# Reshaping an antibody against ribosomal protein uS17

An isoleucine sits on a strand near the end of uS17, a small ribosomal subunit protein from the Patescibacteria group. It belongs to a run of hydrophobic residues with charged side chains nearby, and this was the site approached by an antibody Fv.

Target sequence: MKQVTPQTPAAKPPHRRFSGEVVSVSGQKTVRVKVETIKMHPKYRKQYTTRKHFAVHDEKNAAQVGNVILFEECRPLSKTKRWRLIAVVK

Starting antibody: VH: QVQLVESGPEMRKPGESLKISCKTSGYRFTAFWIAWVRQLPGKGLQWMGIIYPGDSDTRYHPSVQGHVTMSTDSSLTTAYLQWSSLKASDTGIYYCARVLGSRLYPLGLGSWGQGTLVTVSS VL: DIQLTQSPDSLAVSLGERATINCKSSQSLYSERYGENRLAWYQHKSGQPPKLLFFWATYRASGVSDRFSGSGSGTDFTLTIDNLQAEDVALYYCQHTSRDGSNFGQGTKLEIK

Backbone model:
Amino acid sequence: MKQVTPQTPAAKPPHRRFSGEVVSVSGQKTVRVKVETIKMHPKYRKQYTTRKHFAVHDEKNAAQVGNVILFEECRPLSKTKRWRLIAVVK
Amino acid sequence: QVQLVESGPEMRKPGESLKISCKTSGYRFTAFWIAWVRQLPGKGLQWMGIIYPGDSDTRYHPSVQGHVTMSTDSSLTTAYLQWSSLKASDTGIYYCARVLGSRLYPLGLGSWGQGTLVTVSS
Amino acid sequence: DIQLTQSPDSLAVSLGERATINCKSSQSLYSERYGENRLAWYQHKSGQPPKLLFFWATYRASGVSDRFSGSGSGTDFTLTIDNLQAEDVALYYCQHTSRDGSNFGQGTKLEIK
């Protein structure tokens, strides 16, 4: 997983950016996105995968299960949503 | 599986009208721009414009502004490119494509139709 | 209006070697809003529709071999194909990505030497 520093308009702070695969879709403009990172365990010298899930706001219901999306941190849209879809890239 | 299927080859005379279609499937039609790109004989790719089916926002390249009309039918998940009066110089291949990204920032043309050959003989 | 100029217009490269295609923009393509350059690359093989290779200059599209890489920023961009294969024979285009008046470069023809 590559953390990307999104740029907002010049007067605003940068936002964290990630990409991941949509694993479920809510009819309430929310998608659940899986982000995987492959790491090498220093002690055991074996690859392992870390997985993290995000609730991402999809205002236009553009994403479907299996899509890969770019999303960024945003001001909370609800108590539990702090991420919004920037783009569907697959 | 995203799919764009264009209408078949067309032969016309100058001054005739034509409407070609781009039937889409496998994605939410109203959530992505559709682009039209042409390749005239001996030329490279030329971006003609985009249309957003969700609100019908339409942007034309200046070289085709006023000569073509783009439209959509959301119930058929189909985009259209239309000429009221063809010219011989319109002969070429016409592609439709789904624009990756979002309404505010297109990233690139990720899924393409197979192309429609339009021949306008003088 | 943004003009894109590719170089060279054509090149021939031996199998297994590196091909390099440059794209120069008349204006910066950098977007401060997103910290990315509004440039895409395409491969266009005879008898097929174009295929997206990269967006935002360096982000590889789905299904594109890791032999391909995109680089550059601002006004100067490069598409690099390592370990050239026969299947890479095609026309290659850059494009600035905009809702208004996107232009393609003139194209670069890649052949096997």

All structures and binding effects here are computed estimates that experiments would have to confirm. Heavy-chain residues carry the prefix H:, light-chain residues L:, and target residues none. Numbering runs sequentially along each chain rather than following an antibody scheme.

In the starting model, CDR-H3 lay against that isoleucine, Ile86, and its neighbours through Val89. CDR-H1 touched Asn61 and Ala62, while CDR-L1 formed salt bridges with Arg17 and Glu72. The starting antibody served as the first lead.

## 1. L:Glu32Pro

For the L:Glu32Pro mutant, we'd expect stronger binding than for the starting antibody. Neither residue made steady contact with the target, so the effect was probably indirect, perhaps through proline restricting CDR-L1. Elsewhere, H:Leu107 moved from Ala87 to Val89, L:Tyr34 packed against Arg17, and the H:Gly26 backbone hydrogen-bonded to Gln64, while L:Ser62 left Lys90. This mutant became the current lead.

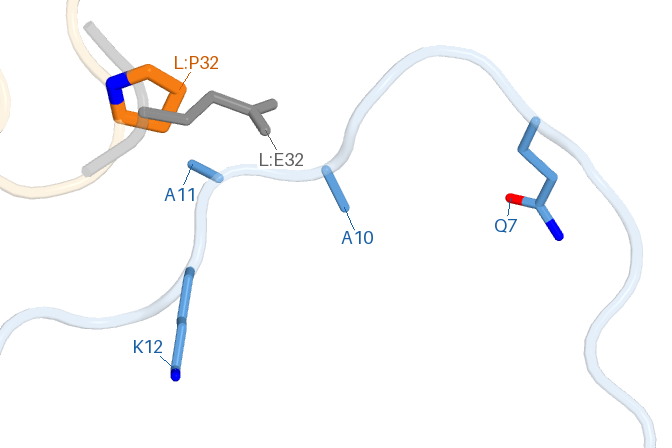
L:Glu32Pro near Gln7, Ala10, Ala11 and Lys12, with the old side chain in gray, the new one in orange and target residues in blue. The close-ups each come from a single predicted structure, whose polar contacts are dashed; the description keeps to bonds found in a majority of the models.

## 2. L:Tyr34Ile

The predicted affinity of L:Tyr34Ile rose above that of the current lead. This CDR-L1 position kept its backbone hydrogen bond to Arg17 but gave up the tyrosine's packing against Arg17 and Ile86. Lost packing hardly explains a gain, though a smaller side chain may have fitted more comfortably. The substitution was carried forward.

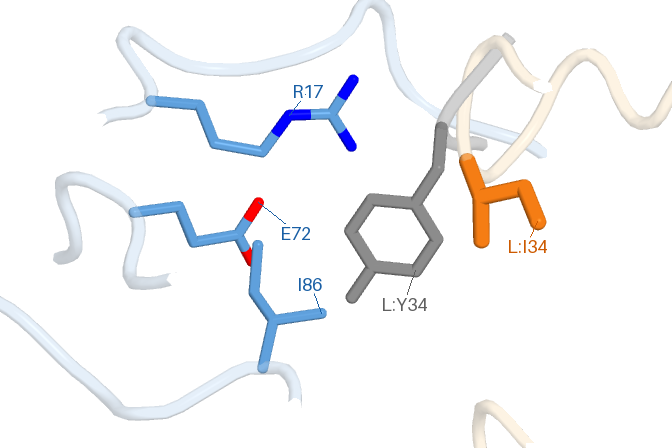
L:Tyr34Ile with the target's Arg17, Glu72 and Ile86.

## 3. H:Ser102Thr

Next came H:Ser102Thr, whose modelled binding was far weaker than the current lead's. The CDR-H3 serine had hydrogen-bonded to the backbone of Ile86, whereas threonine only packed against that residue. The pose shifted, and H:Leu107 lost Val89. Threonine also has a hydroxyl, so its extra methyl group may have been too much bulk this close to the strand. Serine stayed.

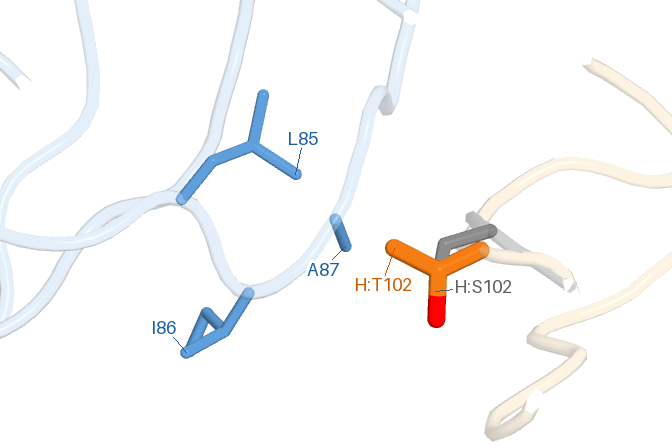
H:Ser102Thr beside Leu85, Ile86 and Ala87, with the old binder laid onto the new pose.

## 4. H:Gly101Ser, H:Tyr105Phe and L:Ile34Leu

According to the prediction, combining H:Gly101Ser, H:Tyr105Phe and L:Ile34Leu made the antibody much worse at holding the target. H:Gly101 had formed a backbone-to-backbone hydrogen bond with Val88, but serine merely grazed Ile86 and Ala87. H:Phe105 packed against Arg84 as well as Ile86, and L:Leu34 retained the bond to Arg17.

In the shifted pose, H:Ser102 paired with the Ile86 backbone and L:Trp56 reached Ile86, but H:Leu107 left Val89. The missing Val88 bond was a plausible cause, although no substitution was isolated. None was kept.

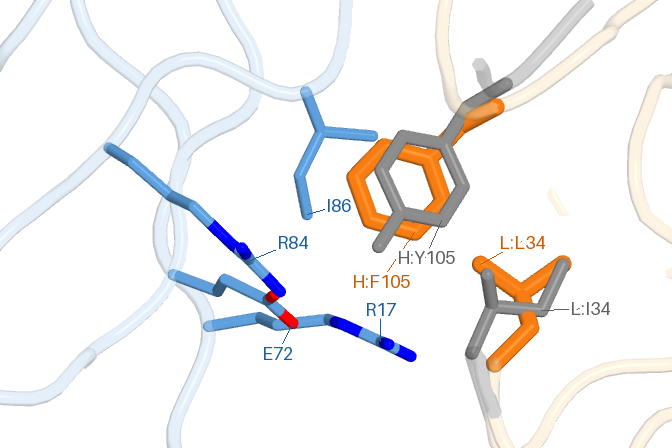
H:Tyr105Phe and L:Ile34Leu with Arg17, Glu72, Arg84 and Ile86, the old binder laid onto the new pose.

## 5. H:Gly26Ser

With H:Gly26Ser, we'd expect weaker binding than with the current lead. Both residues only brushed Gln64, so the contacts offered no explanation. Glycine may have allowed a CDR-H1 backbone shape that serine disfavours, and it was retained.

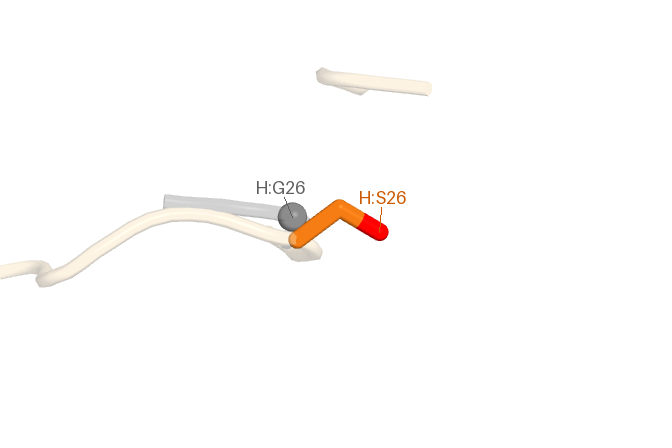
H:Gly26Ser, with no target residue close enough to be drawn.

## 6. H:Leu104Asp

The H:Leu104Asp mutant's computed affinity stayed about level with the current lead's. The pose moved, but neither leucine nor aspartate found a steady partner from this CDR-H3 position. The lead was unchanged.

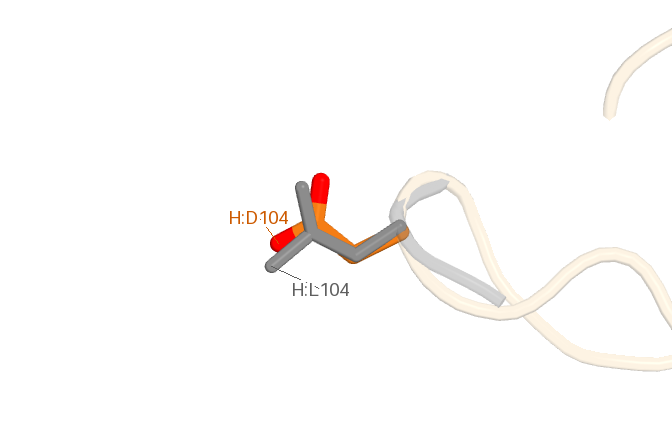
H:Leu104Asp with the old binder laid onto the new pose and no target residue near enough to draw.

## 7. H:Tyr52Thr, H:Tyr105Lys and L:Pro32Ile

The mutant carrying H:Tyr52Thr, H:Tyr105Lys and L:Pro32Ile was predicted to bind far more weakly than the current lead. It could not be placed reliably on the target, leaving its contacts unknown. Previously, H:Tyr52 had grazed Lys60, H:Tyr105 had packed against Ile86, and L:Pro32 had made no steady contact. Trading an aromatic ring for a positive charge beside Ile86 may have hurt, as may losing the proline. The set was dropped.

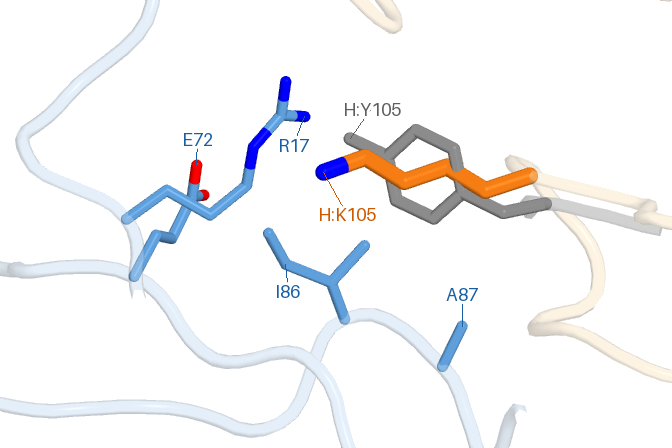
H:Tyr105Lys laid onto the earlier design's pose, with Arg17, Glu72, Ile86 and Ala87.

## 8. H:Arg28Gln, H:Gly101Lys and L:Tyr30His

In the model, H:Arg28Gln, H:Gly101Lys and L:Tyr30His together left the antibody much worse at gripping the target, again without a dependable pose. In the lead, H:Arg28 had packed against Asn61 and hydrogen-bonded to its backbone, H:Gly101 had paired with Val88, and L:Tyr30 had skimmed Gln7. Two established contact points were thus altered at once, and the blame could not be assigned. The current lead stood.

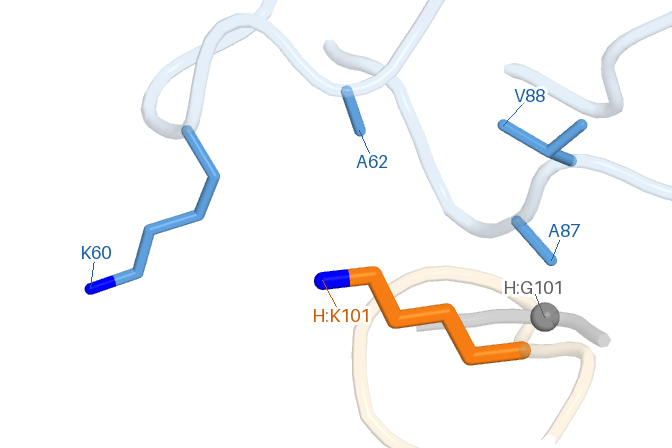
H:Gly101Lys laid onto the earlier design's pose, with Lys60, Ala62, Ala87 and Val88.

## 9. H:Arg103Glu, L:Ile34Leu and L:Tyr59Phe

For H:Arg103Glu with L:Ile34Leu and L:Tyr59Phe, we'd expect stronger binding than for the current lead. H:Arg103 had lacked a steady partner, whereas glutamate formed a salt bridge with Lys60. L:Leu34 preserved the backbone bond to Arg17, and L:Phe59, like the tyrosine before it, had no steady contact. Reversing a charge near a target lysine was the likeliest benefit, though it was not tested alone. All three were carried forward.

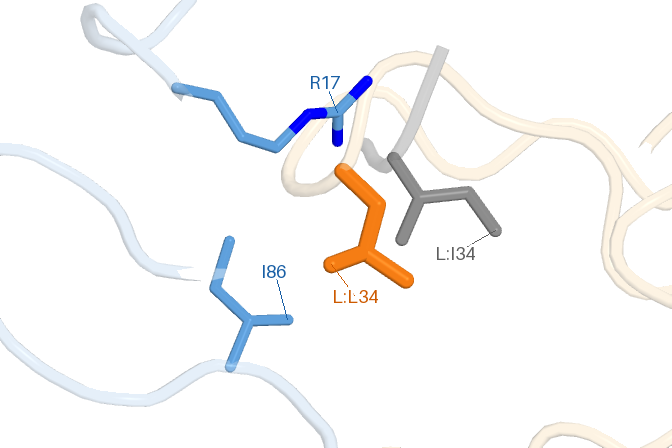
L:Ile34Leu with the target's Arg17 and Ile86.

## 10. H:Val99Asp, H:Leu104Asp and H:Pro106Ile

With H:Val99Asp, H:Leu104Asp and H:Pro106Ile, predicted affinity climbed above the current lead's. H:Asp104 now formed a salt bridge with Arg84, while positions H:99 and H:106 remained without steady contacts.

The pose shifted and the strand pairing changed. H:Leu100 took over the Val88 backbone bond from H:Gly101, and H:Ser102 bonded to Ile86 through its backbone instead of its side chain. H:Arg28 gained a bond to the Asn61 backbone, while H:Glu103 lost its salt bridge.

Since H:Leu104Asp alone had been neutral in an earlier background, its new partnership probably depended on the surrounding substitutions, perhaps including removal of the rigid proline. This mutant became the current lead.

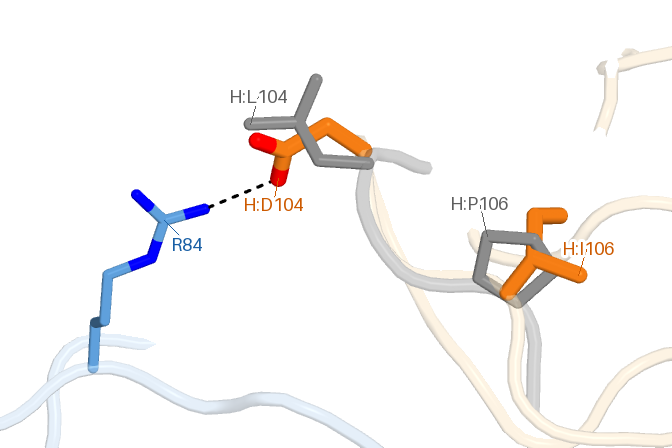
H:Leu104Asp and H:Pro106Ile with Arg84, the old binder laid onto the new pose.

## 11. L:Glu36Asp

The modelled binding of L:Glu36Asp was on par with the current lead's. The shorter acid still formed the salt bridge with Arg17, suggesting that charge mattered more than reach here. L:Arg33 also came close to the like-charged Arg84. Glutamate was retained.

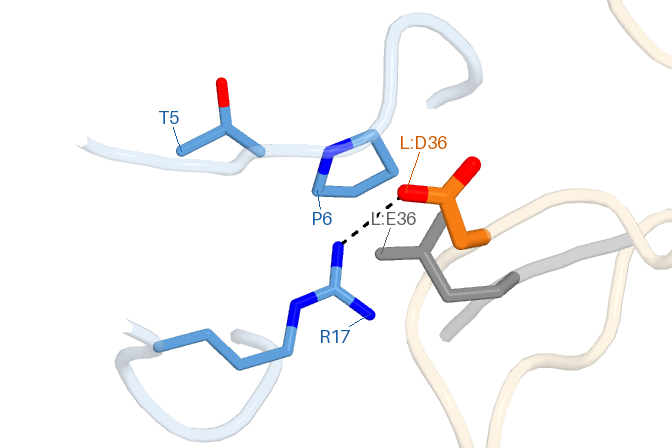
L:Glu36Asp with the target's Thr5, Pro6 and Arg17.

## 12. H:Phe32Leu, L:Tyr30Asp and L:Leu34Tyr

According to the prediction, H:Phe32Leu, L:Tyr30Asp and L:Leu34Tyr made the antibody worse at holding the target. H:Leu32 kept the phenylalanine's contact with Val88 but lost Ala62, and L:30 had no steady contact either way. L:Tyr34 lacked the backbone bond to Arg17 and only brushed Pro14, Arg17 and Arg84.

H:Asp104 also lost its salt bridge, and H:Tyr105 stopped packing against Glu72. The result agreed with the earlier preference for an aliphatic residue at L:34, without isolating it. The set was discarded.

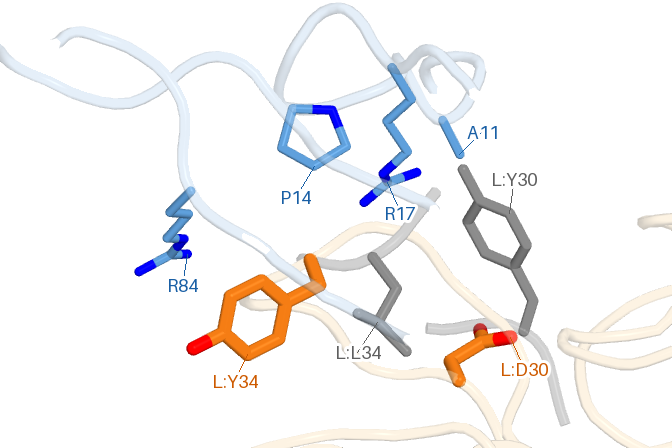
L:Leu34Tyr and L:Tyr30Asp with Ala11, Pro14, Arg17 and Arg84.

## 13. H:Gly101Tyr, H:Tyr105Trp and H:Leu107Ile

For H:Gly101Tyr with H:Tyr105Trp and H:Leu107Ile, we'd expect weaker binding than for the current lead. Where glycine had only grazed the strand, H:Tyr101 packed against Lys60, Ala62, Leu85 and Val88. It also took the Val88 backbone bond from H:Leu100 as the pose shifted, and H:Phe32 lost its Val88 contact.

H:Tyr105 had hydrogen-bonded to Glu72 and Arg84 and packed against both, plus Ile86. Tryptophan kept none of this, and H:Ile107 held Ala87 but lost Ile86. These losses apparently outweighed the new packing, and the lead stayed.

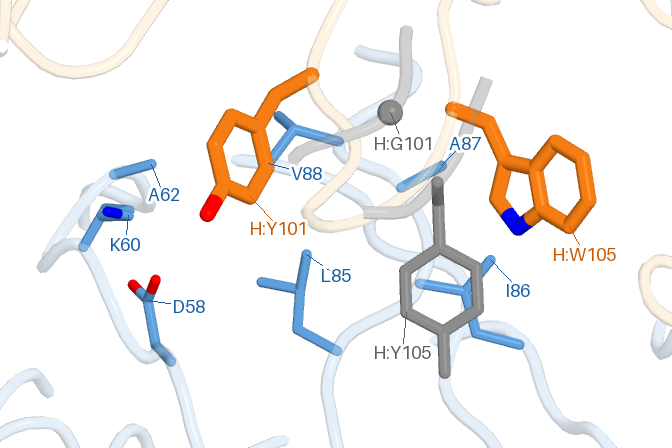
H:Gly101Tyr and H:Tyr105Trp with Asp58, Lys60, Ala62 and Leu85 through Val88.

## 14. H:Ser102Met

The predicted affinity of H:Ser102Met sank below the current lead's. Methionine preserved the backbone bond with Ile86 and added packing against Lys60, Ala62, Leu85 and Ile86. However, the H:Asp104–Arg84 and L:Glu36–Arg17 salt bridges disappeared, as did H:Glu103's contact with Glu59. Making room for the larger side chain seemed to disturb contacts elsewhere, and serine was kept.

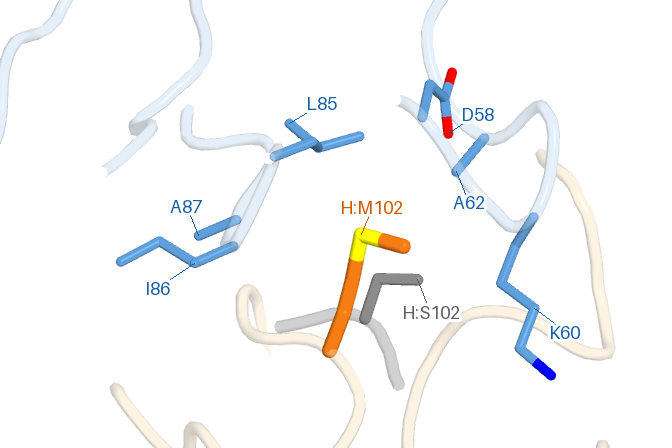
H:Ser102Met with Asp58, Lys60, Ala62, Leu85, Ile86 and Ala87.

## 15. H:Ser102Phe, L:Pro32Trp and L:Phe55Leu

The mutant combining H:Ser102Phe, L:Pro32Trp and L:Phe55Leu had far weaker computed binding than the current lead. H:Phe102 kept the Ile86 backbone bond and packed against Glu59, Lys60, Ala62, Leu85 and Ile86. L:Trp32 reached Ala11, but L:Leu55 lost the framework phenylalanine's contact with Val89.

Heavy-chain contacts around Lys60 to Ala62 rearranged, and the H:Asp104 salt bridge broke again. Bulk at H:102 may have contributed, as with threonine and methionine, though the other substitutions could share responsibility. None was adopted.

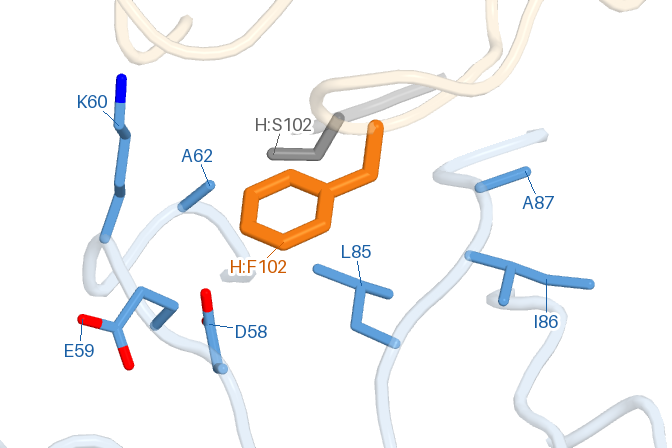
H:Ser102Phe with Asp58, Glu59, Lys60, Ala62, Leu85, Ile86 and Ala87.

## What this target wants from a binder

The best design overall was mutant 10, predicted to bind far better than the start, with a confidently modelled interface. It carried H:Val99Asp, H:Arg103Glu, H:Leu104Asp, H:Pro106Ile, L:Glu32Pro, L:Tyr34Leu and L:Tyr59Phe.

Final antibody: VH: QVQLVESGPEMRKPGESLKISCKTSGYRFTAFWIAWVRQLPGKGLQWMGIIYPGDSDTRYHPSVQGHVTMSTDSSLTTAYLQWSSLKASDTGIYYCARDLGSEDYILGLGSWGQGTLVTVSS VL: DIQLTQSPDSLAVSLGERATINCKSSQSLYSPRLGENRLAWYQHKSGQPPKLLFFWATFRASGVSDRFSGSGSGTDFTLTIDNLQAEDVALYYCQHTSRDGSNFGQGTKLEIK

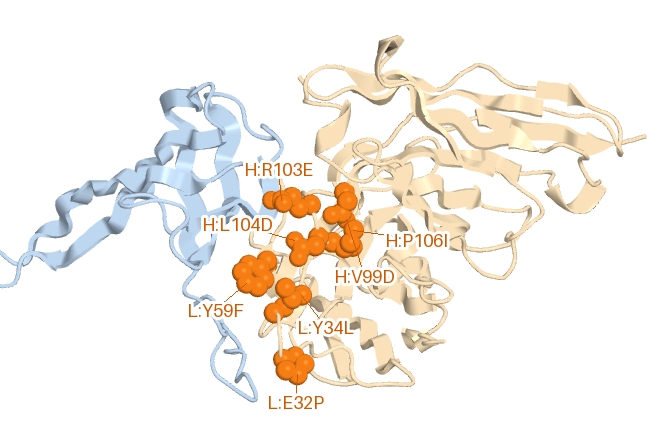
The final complex, with the target in pale blue, the binder in pale orange and side chains that differ from the start as orange spheres.

The predictions favoured a CDR-H3 that paired with the target's strand, backbone to backbone, through H:Leu100 at Val88 and H:Ser102 at Ile86. Serine suited H:102, and every mutant that replaced H:Gly101 fared worse, though always alongside other substitutions. Hydrophobic cover came from H:Phe32, H:Leu107, L:Phe55 and L:Trp56, while H:Tyr105 combined a ring against Ile86 with hydrogen bonds to Glu72 and Arg84.

Around that core, the models favoured acids facing basic residues: H:Asp104 at Arg84, H:Glu103 near Lys60, and either acid at L:36 for Arg17. They also preferred an aliphatic residue at L:34, proline at L:32 and glycine at H:26. The main thing they argued against was extra bulk at H:101 and H:102, where added packing repeatedly came with lost contacts elsewhere.